Substitutions in a nanobody designed against the Clp protease proteolytic subunit

Target, the ATP-dependent Clp protease proteolytic subunit: MHRKRREHADAASQYHFEGETMKWTSMISPLIKEVELRKNPVIIRVNKFDEKSAKEFQDQVSLAHNTGQKIIPVVIDSYGGQVYSLMSMISAISHAELPVATIIEGKAMSCGAILFSFGEQGLRFMDPDATVMIHDVSSMEYGKVEEIKASADETERLNQKVYTMMARNCGKKDDYFLKLVHKKGHADWFLDASVAKRHGLANQLRVPKFNISVDVSIDFE

Starting nanobody (VHH): QWQLVESGGGLVQAGGSLRLSCTASGFTISKYSMGWYRQTAGNEREWVAWIYYETVTAYADSVKGRFTISRDNAKNTVYLQMNSLKPEDTAVYYCAARYKDPRLLSYITYWGQGTPVTVSS

Predicted starting complex, target first:
């Protein structure tokens, strides 16, 4: 049976990083690997929504639970993409134990706007110069009449689903965003930071600095 | 049944302090995102402060540095310490709990009844 001992490299005081890691004094080779993993907090960056990015997103959510970090930052700068890939990312967030913070740096359009709404209340950050865009889920289909009808039915189902999720995530009635998109004539609705905050989508109009503290415990038996 | 019960509201002079409490029953707060909203007449509720774990917190800009949210998991209670109160802080304060529903893939919010706070000039 192995036991852990605490070992703190450098002072016990807190301090802030901008991309630097704290150095450690290490005594044990297997625990050096564990300390090295915990030096590298996971910050997820989402630029597109496709099969590859959805897989990477899920892998990074899993990895974030192993670094000792207390929050999962998700930085969004995206025009959107495939709704099913968005659904995969949402599933990963929904099963995450750590709180997720979402940050817009540049743009969060279409799927990006929906993903942004999955940040915890108070942890949806938007660069003051960034843009959110909301529009109906879209598709282009060719084929027989029945194939076009089936695709249209699925597109409508997905549209209802994602905007209901966004509304719930923002503490609004289920149809809040659906009604607003309808009022815009189902055109692209571009929101600057102040408008996004007014509708409860953005919580804070700044890009946060993330401060990471890592404690290492080493037990000997 | 799940319940959130707020207490500690009242009348206070500007510059004064109040401590709001929100006690949960029917569920364990340690597994939930907990926080406070406030609402003035004719307006929608606005978020005030949230706590996710013992040390992860977020505050609205209008209250940063003046309000502190905390939790006592043994008492199943969330607190909002409100210092340096201003007349603009006058509102009904609501406790809320947010739950990730894996079947709906979204957050569901449970609300308390609200506790009124009045800050006089």
């Amino acid at each position: 049976m192995h036991r852990k001992r605490r070992e703190h490299a450098d002072a016990a005081s807190q301090y802030h990083f901008e991309g630097e890691t704290m150095k450690w004094t290490s005594m044990i080779s297997p625990l050096i690997k564990e300390v090295e993993l915990r030096k590298n907090p996971v910050i997820i960056r989402v630029n597109k929504f496709d099969e590859k990015s959805a897989k990477e997103f899920q892998d990074q959510v899993s990895l974030a639970h192993n670094t000792g970090q207390k929050i999962i930052p998700v930085v969004i700068d995206s025009y959107g993409g495939q709704v099913y890939s968005l659904m995969s990312m949402i599933s990963a967030i929904s099963h995450a134990e750590l709180p997720v913070a979402t940050i817009i740096e540049g743009k969060a359009m279409s799927c990006g706007a929906i993903l942004f709404s999955f940040g915890e209340q108070g942890l949806r950050f938007m660069d003051p110069d960034a843009t959110v865009m909301i529009h109906d889920v879209s598709s282009m289909e060719y084929g027989k009449v029945e194939e076009i009808k089936a695709s249209a039915d699925e597109t409508e189902r997905l549209n209802q689903k994602v905007y209901t999720m966004m509304a719930r995530n923002c503490g609004k009635k289920d149809d809040y965003f659906l009604k607003l998109v309808h009022k815009k004539g189902h055109a692209d609705w571009f929101l600057d930071a102040s408008v996004a905050k007014r509708h409860g989508l953005a919580n804070q109009l700044r890009v946060p600095k993330f401060n990471i503290s890592v404690d290492v415990s080493i037990d000997f038996e | 049944q799940w319940q959130l019960v707020e207490s500690g509201g009242g009348l206070v002079q500007a510059g004064g302090s109040l401590r709001l409490s929100c006690t949960a029953s029917g569920f364990t707060i340690s597994k939930y995102s907990m926080g406070w909203y406030r609402q003035t007449a004719g307006n929608e509720r606005e978020w005030v402060a949230w706590i996710y774990y013992e040390t992860v917190t977020a505050y609205a800009d209008s209250v940063k540095g003046r309000f502190t949210i905390s939790r006592d998991n043994a008492k199943n209670t969330v607190y909002l310490q409100m210092n340096s109160l201003k007349p603009e802080d006058t509102a009904v304060y609501y406790c809320a709990a947010r739950y990730k529903d894996p079947r709906l893939l979204s957050y569901i919010t449970y609300w308390g009844q609200g506790t009124p706070v009045t800050v006089s000039s």

Residues are numbered sequentially along each chain, without an antibody numbering scheme. The site centres on a target loop containing Glu120, Gln121, Gly122 and Leu123. It also includes a helix bearing Ile90, Ile93 and Ser94, the following stretch to Pro99, and a helix bearing Met165, Arg168 and Asn169. The nanobody meets the central loop mainly through CDR2 and its framework, while CDR3 reaches both helices.

Every structure, and every gain, loss or lack of change described here, is an estimate from computation rather than a measurement. Each mutant is built on and compared with the template, meaning the best design so far, which is initially the starting nanobody.

The first mutant combines Leu105→Ile and Tyr107→Phe in CDR3. Leu105 rests against target Ile90 and Met165, while Tyr107 contacts and hydrogen-bonds to target Glu120 and Asn169. The predicted effect is negative. Ile105 keeps the same partners, but Phe107, lacking the hydroxyl, merely lies against Glu120 and also loses Asn169. These combined losses may explain the decline, although the different branching of isoleucine could contribute.

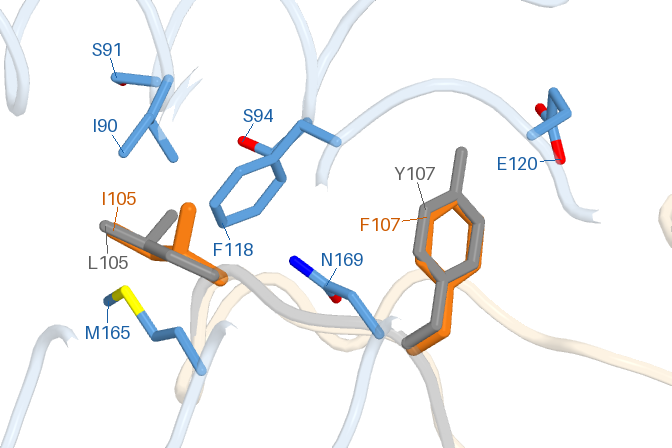
Leu105→Ile and Tyr107→Phe near target Ile90, Glu120, Met165 and Asn169, with old side chains in gray, new ones in orange and target residues in blue. The close-ups each come from a single predicted structure, whose polar contacts are dashed; only those that persist from model to model count as bonds in the text.

Ser106→Lys alters a small CDR3 residue that sits against target Met165 and Arg168. This mutant is predicted to bind far worse, and it cannot be placed reliably on the target. A long, positively charged side chain probably fits poorly against this helix and may be repelled by Arg168.

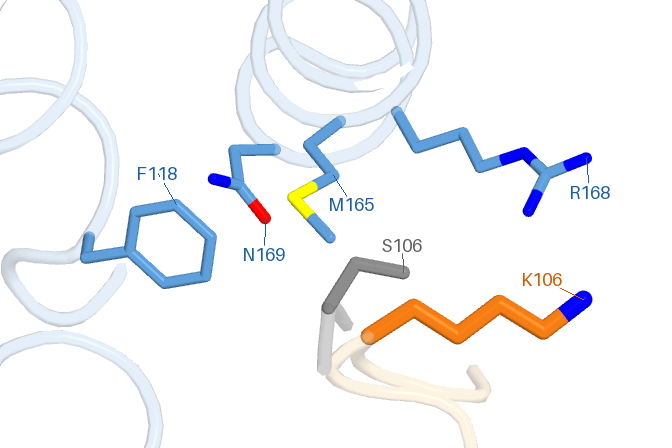
Ser106→Lys with target Phe118, Met165, Arg168 and Asn169.

Ser33→Lys in CDR1 is next paired with Leu105→Met in CDR3. Ser33 only grazes target Glu120, and Leu105 lies on the hydrophobic patch formed by target Ile90 and Met165. Together they have a strongly negative predicted effect. No dependable binding geometry emerges, and this mutant alone cannot show which substitution is responsible.

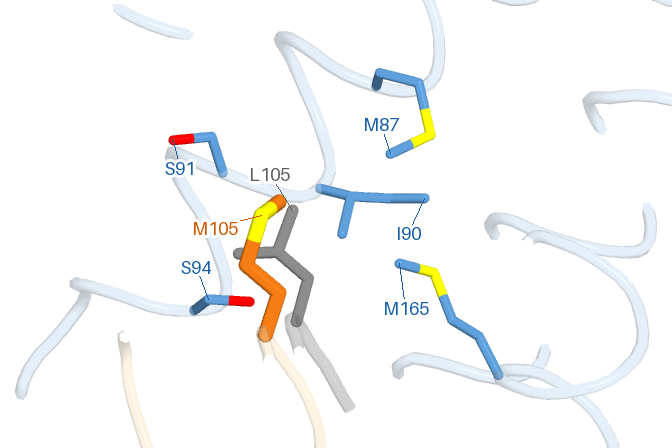
Leu105→Met with target Met87, Ile90, Ser94 and Met165.

Tyr53→Gly removes a CDR2 side chain from a position that hydrogen-bonds to the backbone of target Glu97 and leans on Leu98 and Pro99. The mutant is predicted to bind better and becomes the template. Gly53 makes no persistent contact with the target, so the contacts do not explain the gain. Glycine may let the loop settle more easily in this particular sequence.

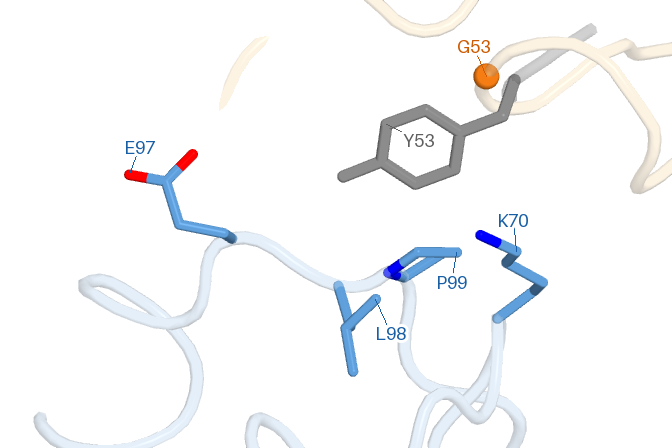
Tyr53→Gly with target Glu97, Leu98 and Pro99.

Arg98→Glu reverses a charge in CDR3. The arginine touches target Gln121 and hydrogen-bonds to the backbone of Asn169, but it also lies near the positive charge of target Arg124. Binding is predicted to be worse, and Arg98 stays. Glu98 loses those contacts and sits close to target Glu120, while binder Tyr107 trades its hydrogen bond to Glu120 for one to the backbone of target Phe118. The reversal probably just introduces a new repulsion, this time between two acids.

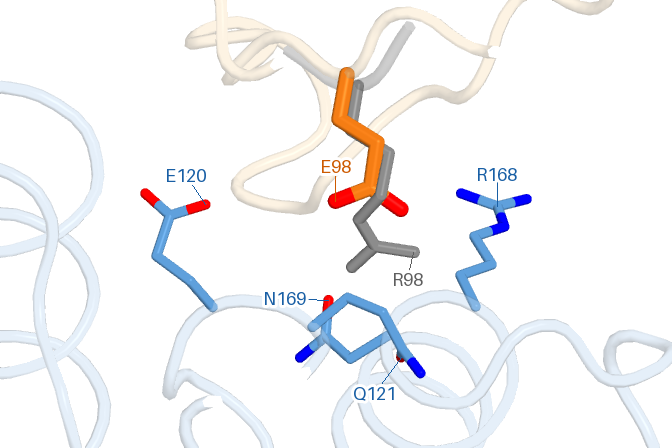
Arg98→Glu with target Glu120, Gln121, Arg168 and Asn169.

Ser33→Lys is then made alone, in a template where the serine now hydrogen-bonds to target Glu120. The predicted effect is large and negative, with no trustworthy placement of the nanobody. Although lysine could in principle pair with glutamate, there is probably too little room for it. This substitution could account for the earlier double mutant, leaving the effect of Leu105→Met unknown.

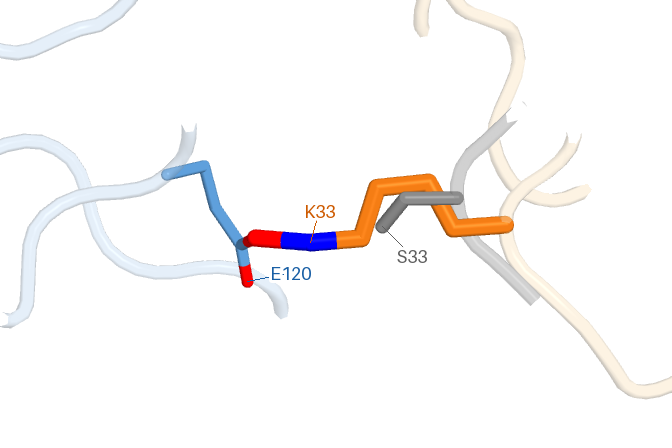
Ser33→Lys with target Glu120.

Tyr52→Lys replaces a CDR2 residue that lies across target Pro99, Glu120 and Leu123 and hydrogen-bonds to the backbone of Gln121. Much worse binding is predicted, and the modelled complex is too uncertain to assign contacts. A flexible lysine presumably cannot replace a broad ring tipped with a hydroxyl, even with an acidic partner nearby.

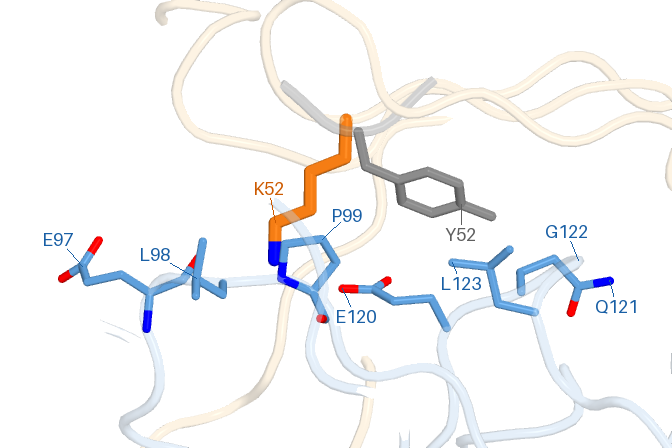
Tyr52→Lys, laid onto the template's pose, with target Pro99, Glu120, Gln121 and Leu123.

Leu104→Gln makes a CDR3 position polar where the leucine has only glancing contact with target Met165 and Arg168. The predicted effect is neutral, and the template is retained. Gln104 does form a hydrogen bond to Arg168, but at the edge of an interface such a bond may do little more than replace bonds to water.

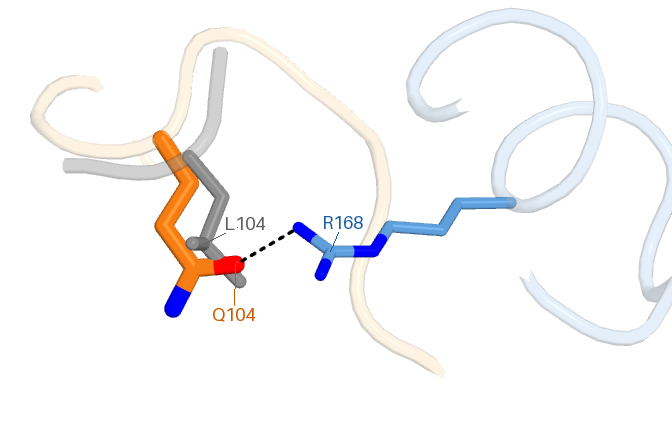
Leu104→Gln with target Arg168.

Thr55→Asp in CDR2 comes together with Leu104→Thr in CDR3. Both original residues are peripheral, with Thr55 brushing target Lys70 and Leu104 brushing target Met165 and Arg168. The predicted effect is positive, and both substitutions enter the template. Asp55 has no lasting contact and Thr104 remains marginal, while binder Leu105 shifts from target Met165 toward Ser94. Long-range attraction to Lys70 or the removal of an exposed leucine might help, but the contacts give no clear explanation and neither substitution can be credited alone.

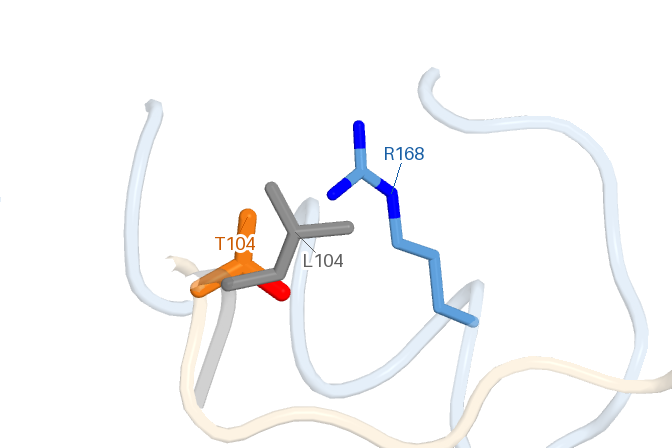
Leu104→Thr with target Arg168.

Val56→Thr in CDR2 is combined with Leu105→Phe in CDR3. Val56 lightly touches target Lys70 and Ile71, and Leu105 now rests on target Ile90, Ser91 and Ser94. This pair is predicted to bind far worse. Yet Thr56 settles against Ile71, and Phe105 adds target Met87 and Met165 to its partners. Elsewhere, binder Lys100 and Tyr107 gain contacts, while binder Lys64 loses its hydrogen bond to target Gln204. The contacts do not account for so large a decline, although the bulkier ring may force a less favorable fit.

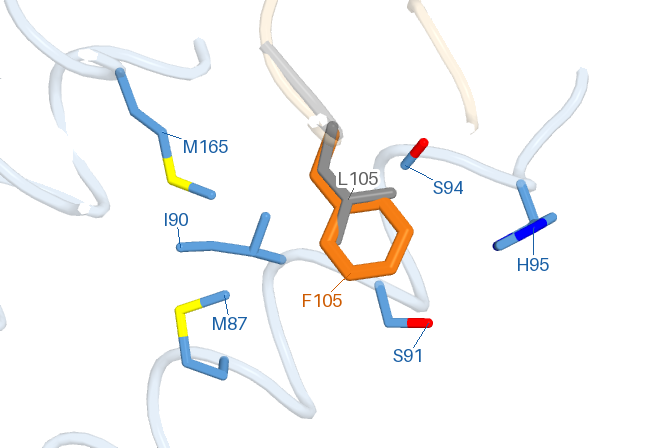
Leu105→Phe with target Met87, Ile90, Ser91, Ser94 and Met165.

Ala58→Ser adds a hydroxyl to a CDR2 residue lying against target Gly122. Predicted binding is essentially unchanged, so alanine is kept. Ser58 hydrogen-bonds to the Gly122 backbone and to target Gln204, and binder Val56 closes on target Lys70. The new bonds may only repay the cost of stripping water from the hydroxyl.

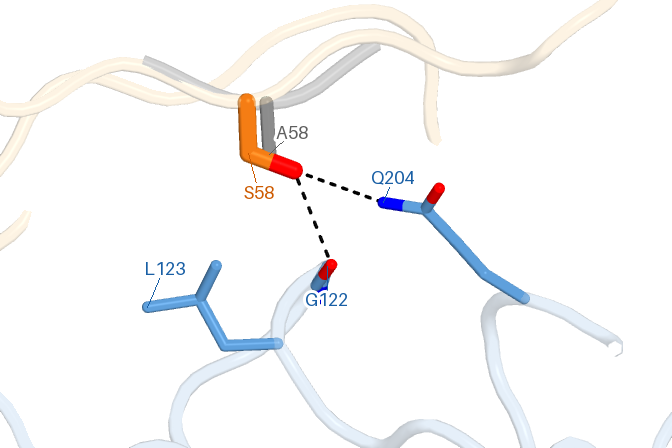
Ala58→Ser with target Gly122, Leu123 and Gln204.

Ser33→Thr adds a methyl group to the CDR1 residue that hydrogen-bonds to target Glu120. The predicted effect is strongly negative. Thr33 scarcely reaches Glu120, and binder Tyr37 loses both its hydrogen bond and its packing with target Gln121. Taken with the lysine mutant, this suggests a tight space that accommodates serine but not a longer or branched side chain.

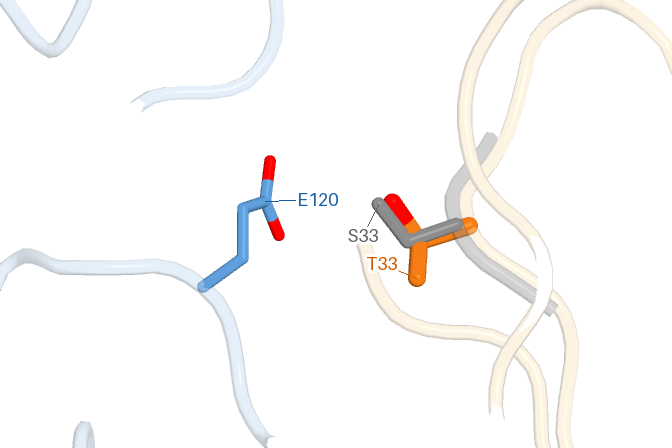
Ser33→Thr with target Glu120.

Trp50→Ser shrinks a large CDR2 residue that presses on target Gln121. Better binding is predicted, and this mutant becomes the template. Ser50 makes only faint contact with Gln121, while binder Val56 gains contact with target Lys70. Binder Tyr37 loses its hydrogen bond to Gln121, and binder Trp47 and Ala58 lose contact with target Asn203 and Gly122, respectively. These losses do not explain a gain, but removing the indole may relieve crowding around the central loop.

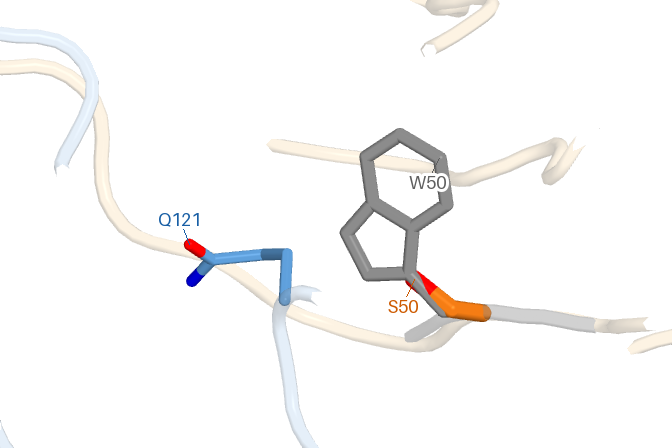
Trp50→Ser with target Gln121.

Arg98→Thr puts a short, uncharged residue in place of the arginine, which still contacts target Gln121 and Asn169 and lies near Arg124. The mutant is predicted to bind about equally well and is not carried forward. Thr98 has no stable target contact, and binder Tyr107 again moves its hydrogen bond from target Glu120 to the Phe118 backbone, now also resting on that residue. The arginine's contacts may roughly offset its repulsion by Arg124, which would make charge the likelier fault of glutamate here.

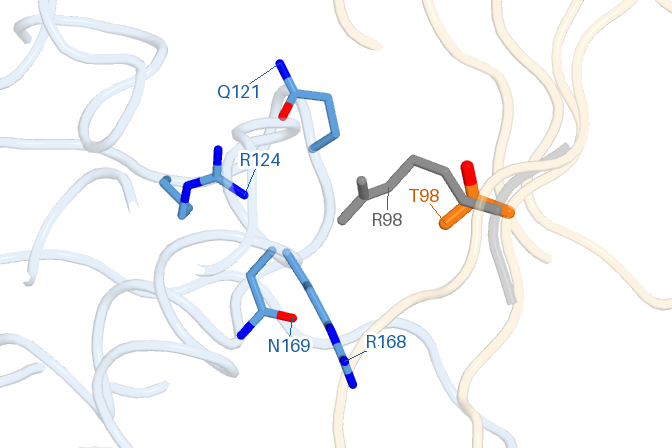
Arg98→Thr with target Gln121, Arg124, Arg168 and Asn169.

Arg98→Met is paired with Lys100→Tyr, also in CDR3. Arg98 has the contacts just described, while Lys100 touches target Ser94 and hydrogen-bonds to the backbones of Ile93 and Ala96. For this pair the predicted effect is negative. Met98 has no steady partner, and Tyr100 lies against target Ser94 and Phe118 without the backbone bonds. Binder Ser106 exchanges its packing for a hydrogen bond to target Arg168, and binder Tyr107 loses its bond to target Glu120. Since position 98 tolerates threonine, suspicion falls on the loss of lysine, whose amine suits the carbonyls at a helix end, but that substitution is not tested alone.

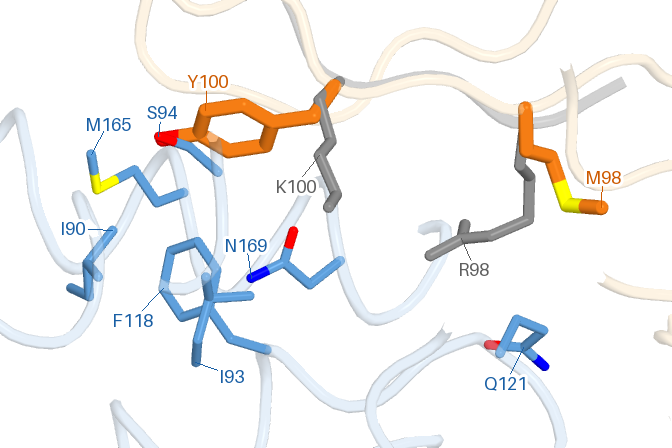
Arg98→Met and Lys100→Tyr with target Ile93, Ser94, Phe118 and Gln121.

Gly53→Tyr restores the original CDR2 residue where glycine now just skims target Pro99. There is no appreciable change in predicted binding, and glycine stays. Tyr53 lies against target Glu97 and Leu98 without its former hydrogen bond. The earlier advantage of glycine therefore seems to depend on the surrounding sequence, which has since changed at binder positions 50, 55 and 104.

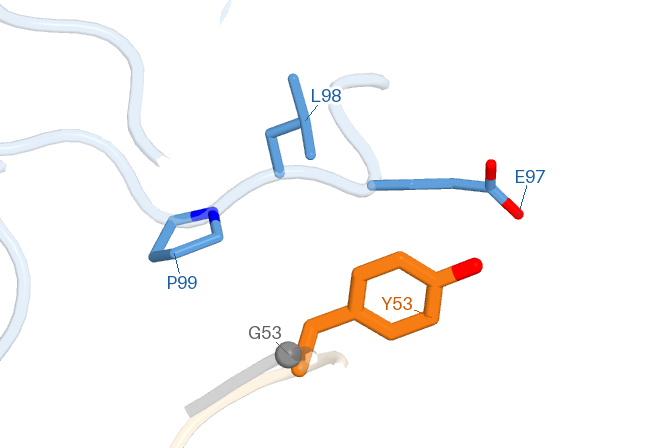
Gly53→Tyr with target Glu97, Leu98 and Pro99.

The best design carries Trp50→Ser, Tyr53→Gly, Thr55→Asp and Leu104→Thr. It is predicted to bind far better than the starting nanobody, and its interface is modelled with confidence.

Final nanobody: QWQLVESGGGLVQAGGSLRLSCTASGFTISKYSMGWYRQTAGNEREWVASIYGEDVTAYADSVKGRFTISRDNAKNTVYLQMNSLKPEDTAVYYCAARYKDPRTLSYITYWGQGTPVTVSS

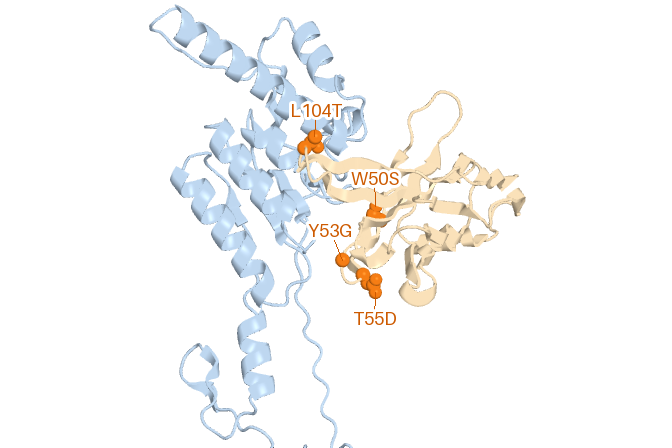
The whole final complex, with the target in pale blue, the nanobody in pale orange and the side chains that differ from the start as orange spheres.

The predictions favor a binder that holds the target's central loop with a small serine at position 33 and tyrosines at 52 and, less certainly, 107. Along the helices they favor a small residue at 106 and, judging only from double mutants, lysine at 100 and leucine at 105. In the framework, Tyr37 and Trp47 rest on target Gln121 and Glu44 forms a salt bridge with target Lys172, although none of these is varied. Binder position 98 accepts arginine or threonine.

Around this core, the predictions favor less bulk: serine at binder position 50, glycine at 53 in at least one background, and threonine at 104 together with aspartate at 55. They disfavor lysine at 33, 52 or 106, even one extra methyl at 33, an acid at 98, and phenylalanine at 105 combined with threonine at 56. Additional hydrogen bonds from positions 58 and 104 bring no predicted benefit, so a good fit around target Glu120 and Gln121 appears to matter more than adding contacts.